The target is a bacterial DNA-binding transcriptional regulator of the ArsR family.

Target sequence: MENKSASKALSALGQETRLRVFRLLVQAGRGGKLAGDIAQELALPGATLSFHLKELGTAGLINAEQRGRTICYRADFQAMNALLAYLTENCCAGDDGCAGDMRC

Starting nanobody, numbered sequentially along the chain: QVQLVESGGGLVQAGGSLRLSCAASGRTSSIESYGWFRQAQGKEREFVATIERSDGSTYYTNSVKGRFTISRDDATNTVYLQMNSLKPEDTAIYYCAAEEPSDDYGGDPEDYYKYWGQGTQVTVSS

Predicted complex (target, then binder):
């Protein structure tokens, strides 16, 4: 994962409502949730939710599947795991500096 | 069943400020949110800002965040867009829109707005 892609993902998650939406989809697992169920559970207007889902989708954090007149959303677990791996990659590789023996 | 009338558009110098108003009338009790959209010549209409009726939560497109403020006066059913630090890129027709509850979810945010005003022109000169 490149630094630019990680920055986009973190920017998308750095908003309270988008973080709540993403966490809900992570907890739903691979089955995902219908857009209407997300809106109801989070008490969001449809337009507000649609805006946030678009931001998460553009950042590569979720996927959408059309089901008739509604859409099923899923967290992209590969993208999520790639972001976590990028953030922790080479953790403390330079560890011998001013702060002494600190652990990651 | 809901009518929206914008006002307050005009010509302003770059760096200036303008306040748009949107008077809502009719059966406004069913409205979940109000929004502002804009359309520059030769471009698609784009989302600017939205305000939720229930708790007043606001959301902005990135290009206006920190410069524009959406607000609503419950007593008058009037939605405002305060536009500060205006740039030539903000030149557009600005539309007020209103969302009713829907059991169809997904797609673009614009698709949720059932009622639209006539638009008001904002021109920012350099």

All structures and binding effects here come from computation, not measurement.

## Candidate 1

D108F/P109V would impair recognition of the target. True?

Prediction: True, recognition suffers. In the starting design, our incumbent, CDR3's P109 rests against target S50 and F51, while D108 only grazes the target. The candidate cannot be placed reliably, so its new contacts are unknown. Proline restricts the backbone, and losing it may loosen the loop.

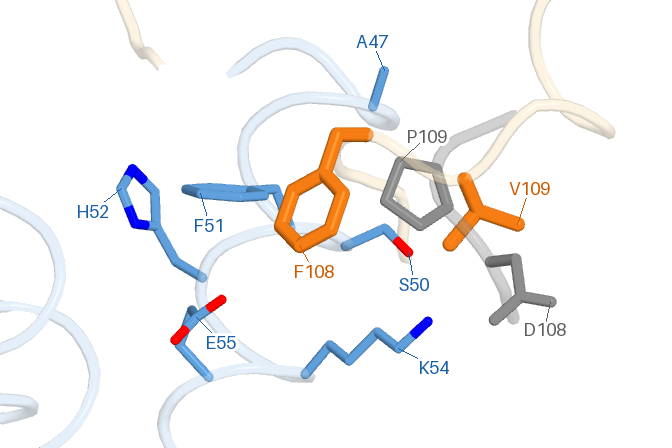
D108F/P109V overlaid on the incumbent's pose near target S50, F51 and K54, with old side chains gray, new ones orange and target residues blue. These views use one predicted model apiece and draw its polar contacts as dashes; the text follows the consensus of the predictions, so the two can differ.

## Candidate 2

Would I regret ordering E99L/D108Y, binding-wise?

Prediction: Probably; binding gets worse. CDR3's E99 hydrogen-bonds to the target backbone at G46 and A47, where a helix begins. Such sites typically welcome a carboxylate, and leucine cannot make those bonds. That is a plausible cause, though the new pose is uncertain and D108Y may contribute.

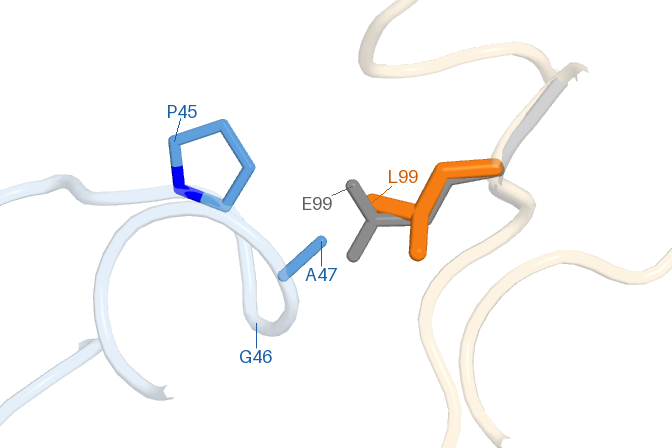
E99L overlaid on the incumbent's pose beside target P45, G46 and A47.

## Candidate 3

Is the effect of T50H/E52Q on affinity positive, negative, or null?

Prediction: About null. In CDR2, Q52 preserves the glutamate's contact with target P45 and its hydrogen bond to T48, suggesting the charge is dispensable. Where threonine hardly reached the target, H50 meets A47 and F51 and hydrogen-bonds to T48. The extra contacts bring no clear gain, so the incumbent stays.

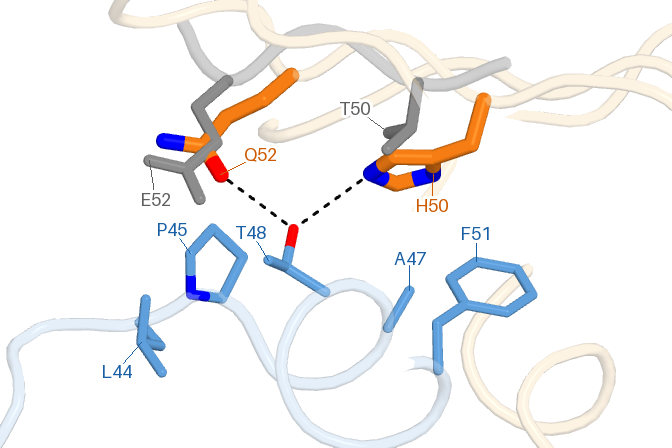
T50H/E52Q beside target P45, A47, T48 and F51.

## Candidate 4

Good or bad for binding: Y105R/P109S?

Prediction: Bad. CDR3's Y105 lies against target A35, G36, A39 and G46, small residues that leave room for a flat ring. Flexible, charged arginine seems a poor substitute, but the proline is gone too, and no dependable pose emerges to separate the effects.

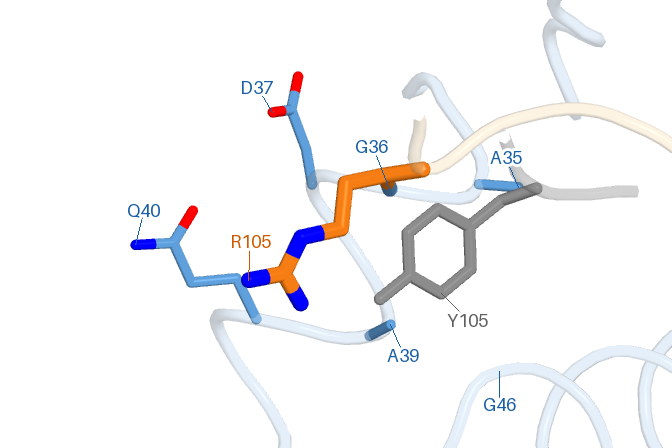
Y105R near target A35, G36, A39 and G46.

## Candidate 5

Y112W would weaken recognition of the target. True?

Prediction: True, recognition weakens. CDR3's Y112 fits against target G46, A47 and S50. Tryptophan is also aromatic, yet this lone substitution leaves the binding arrangement in doubt. Its larger ring may not fit so close to the helix.

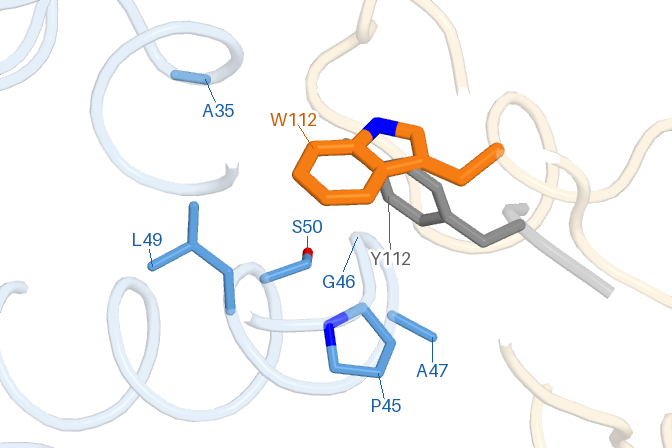
Y112W beside target G46, A47 and S50.

## Candidate 6

Is Y59A/Y105V an order I'd regret?

Prediction: Probably; binding declines. Two rings go at once: CDR2's Y59, which covers target T48 and H52, and CDR3's Y105, over the patch around target A35. No trustworthy pose results, and the smaller side chains presumably cannot cover the same surface.

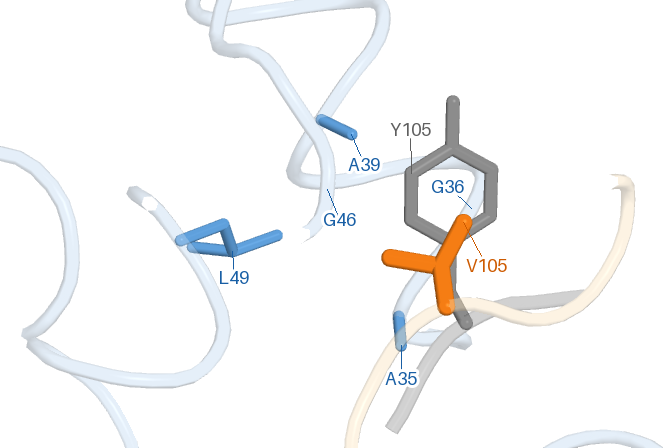
Y105V near target A35, G36, A39 and G46.

## Candidate 7

Does D108R/P109R have a positive, negative, or null effect on affinity?

Prediction: Negative. The binder's proline over target S50 and F51 is lost, and two positive charges arrive near target K54. Repulsion or a looser loop could be responsible, but the placement is too uncertain to tell.

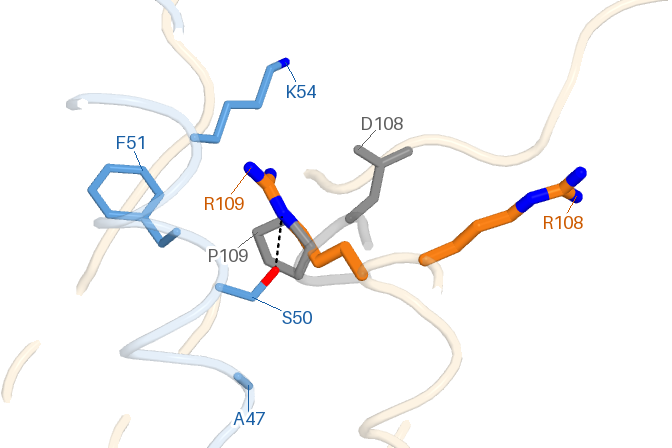
D108R/P109R near target S50, F51 and K54.

## Candidate 8

Is Y112I/Y113L good or bad for binding?

Prediction: Bad. Both CDR3 tyrosines touch target A47, and Y112 also spans G46 and S50. With branched aliphatic side chains there, the nanobody finds no convincing position. Hydrophobicity alone seems insufficient; ring shape may matter.

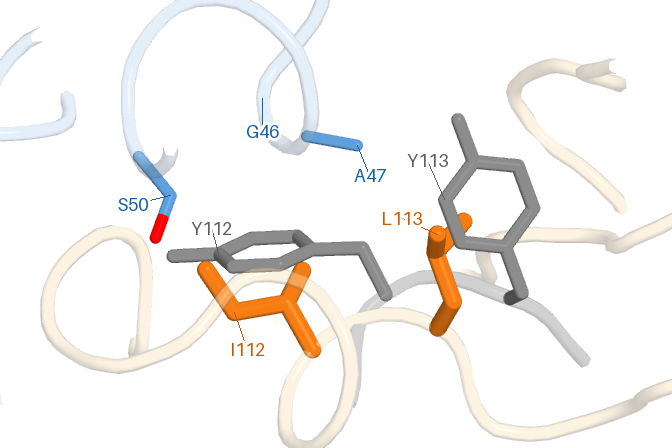
Y112I/Y113L beside target G46, A47 and S50.

## Candidate 9

G107M would impair recognition of the target. True?

Prediction: Not true; recognition improves. This CDR3 position keeps its backbone hydrogen bond to target S50, and methionine adds a contact with I71 on a target strand. A flexible, nonpolar side chain plausibly buries surface that glycine left uncovered. The binder's Y105 also trades contacts with target A39 and G46 for a backbone-to-backbone hydrogen bond with R69. G107M joins the incumbent.

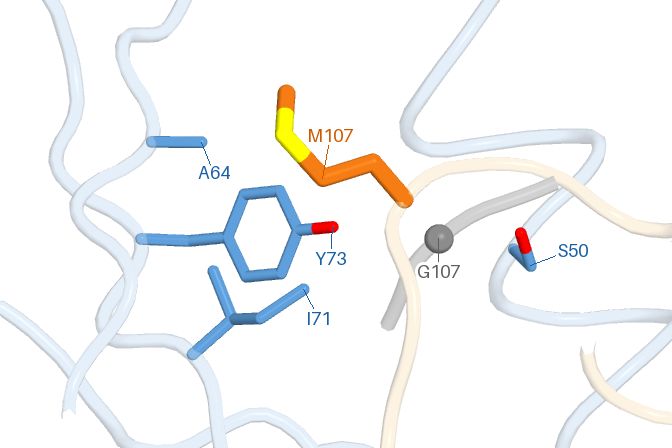
G107M among target S50, A64, I71 and Y73.

## Candidate 10

Binding-wise, would I regret ordering Y59E/D104F?

Prediction: Very likely; binding gets much worse. In the incumbent, Y59 contacts target T48, F51 and H52, while CDR3's D104 forms a salt bridge with target R69. The pair swaps a contacting ring for a charge and removes that bridge. Without a credible new pose, neither substitution can be singled out.

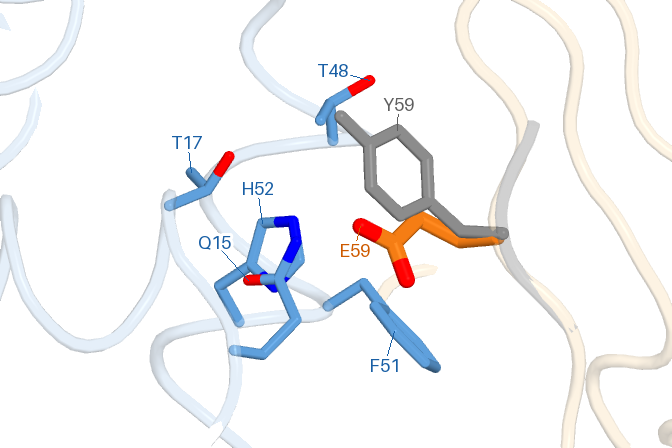
Y59E overlaid on the incumbent's pose near target T48, F51 and H52.

## Candidate 11

For affinity, is E52I/Y112K positive, negative, or null?

Prediction: Strongly negative. Isoleucine cannot keep E52's hydrogen bond to target T48, and lysine replaces the ring against target G46, A47 and S50. The pose is unresolved. Given the Y112W result, I suspect position 112, where a positive charge may also sit badly near the start of the target helix.

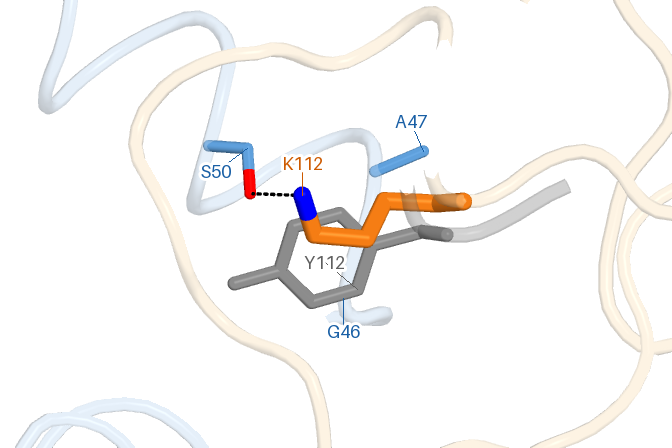
Y112K beside target G46, A47 and S50.

## Candidate 12

Good or bad for binding: T58P/D104Y?

Prediction: Neither; little changes. CDR2 position 58 makes no consistent target contact either way. Y104 still leans on target R69, and the binder's D103 takes over the salt bridge. Elsewhere, the binder's E52 loses its hold on target T48, and D108 its salt bridge to K54. Gains and losses may cancel, and neither substitution is kept.

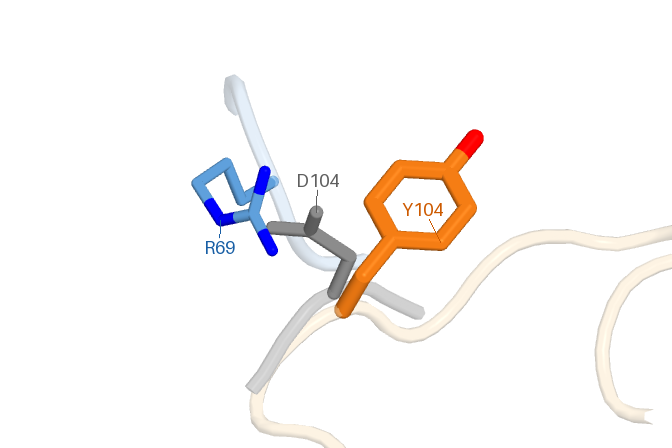
D104Y beside target R69.

## Candidate 13

E52L/G106Y would harm recognition of the target. True?

Prediction: Not true; recognition gets better. L52 gives up the hydrogen bond to target T48 but still nestles against P45 and T48, whose carbon surfaces should suit leucine. CDR3 position 106, previously in marginal contact, now hydrogen-bonds to target S50 through its backbone. The binder's Y105 also reaches target I71, and M107 reaches Q66, so the loop may be better seated. Both substitutions enter the incumbent, with the credit undivided.

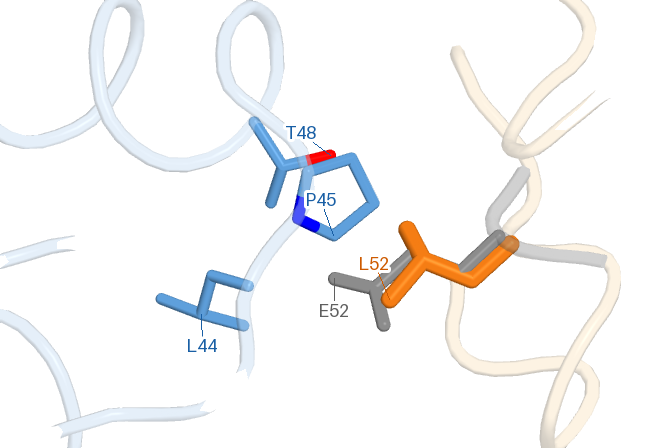
E52L beside target L44, P45 and T48.

## Candidate 14

Is Y59G/Y112G something I'd regret ordering?

Prediction: Very likely; binding falls sharply. Where the tyrosines covered target T48 and H52, and G46, A47 and S50, the glycines merely brush F51 and A47. The binder's Y105 also loses its backbone bond to target R69. Stripping both rings probably leaves too little surface against the helix.

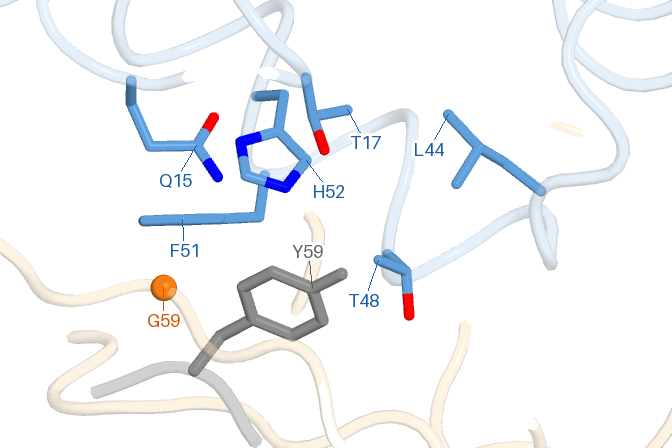
Y59G near target T48, F51 and H52.

## Candidate 15

Is the effect of D104Y/Y113F on affinity positive, negative, or null?

Prediction: Positive. Y104 exchanges the salt bridge for contact with target G68 and R69, plus a hydrogen bond to G68's backbone. Tyrosine offers this loop both a broad face and a hydroxyl. F113 keeps touching target A47 but no longer meets F51. D104Y brought no gain alongside T58P on an earlier incumbent, so context or Y113F may matter. Both substitutions carry forward.

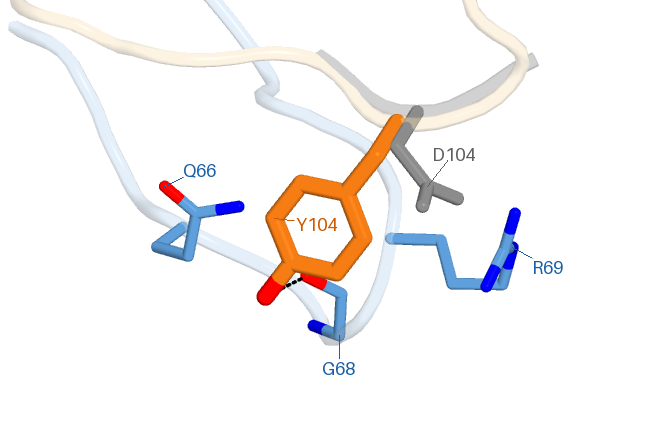
D104Y beside target Q66, G68 and R69.

## Candidate 16

T50S/P109N: good or bad for binding?

Prediction: Very bad. The binder's T50 only skims target T48, whereas P109 sits against target S50 and F51. The new contacts cannot be determined. Losing proline seems the likelier cause, since every candidate replacing it fares worse, though always with a second substitution.

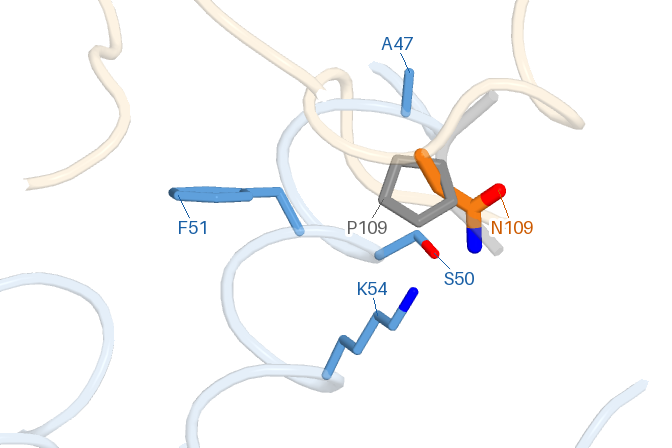
P109N overlaid on the incumbent's pose near target S50, F51 and K54.

## What this target wants

The best design is candidate 15, carrying E52L/D104Y/G106Y/G107M/Y113F. It is predicted to bind far better than the start, with moderate confidence in the modelled interface.

Final sequence: QVQLVESGGGLVQAGGSLRLSCAASGRTSSIESYGWFRQAQGKEREFVATILRSDGSTYYTNSVKGRFTISRDDATNTVYLQMNSLKPEDTAIYYCAAEEPSDYYYMDPEDYFKYWGQGTQVTVSS

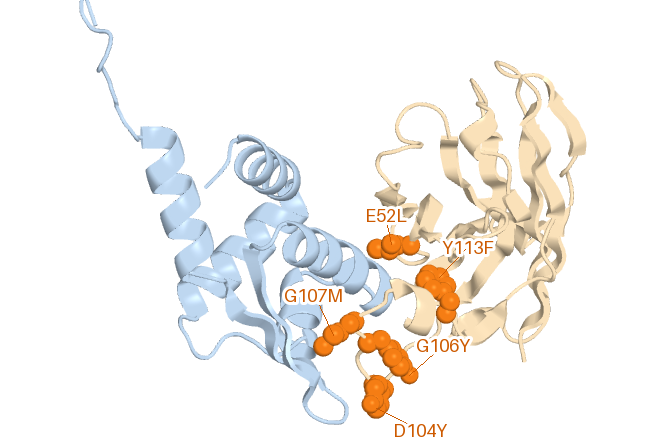
The final complex, with the target pale blue, the binder pale orange and side chains that differ from the start as orange spheres.

The predictions favor keeping the binder's grip on the target helix from G46 to H52: a carboxylate at 99 for the backbone, proline at 109, and tyrosines at 59 and 112. Of these, only 112 is tested alone. The framework's F47, never varied, meets target F51. Leucine at 52 and phenylalanine at 113 fit alongside, each introduced as part of a pair.

They also favor extending CDR3 across the target's strands and the loop at G68 and R69. The clearest gain is methionine at 107, reaching target A64, Q66 and I71 in the final design. Tyrosines at 104, 105 and 106 accompany it, supplying surface contact and hydrogen bonds, several through the backbone.

The predictions argue against enlarging Y112 to tryptophan, and against combinations that replace E99 or P109 or swap the rings at 59, 105 or 112 for small, aliphatic or charged side chains.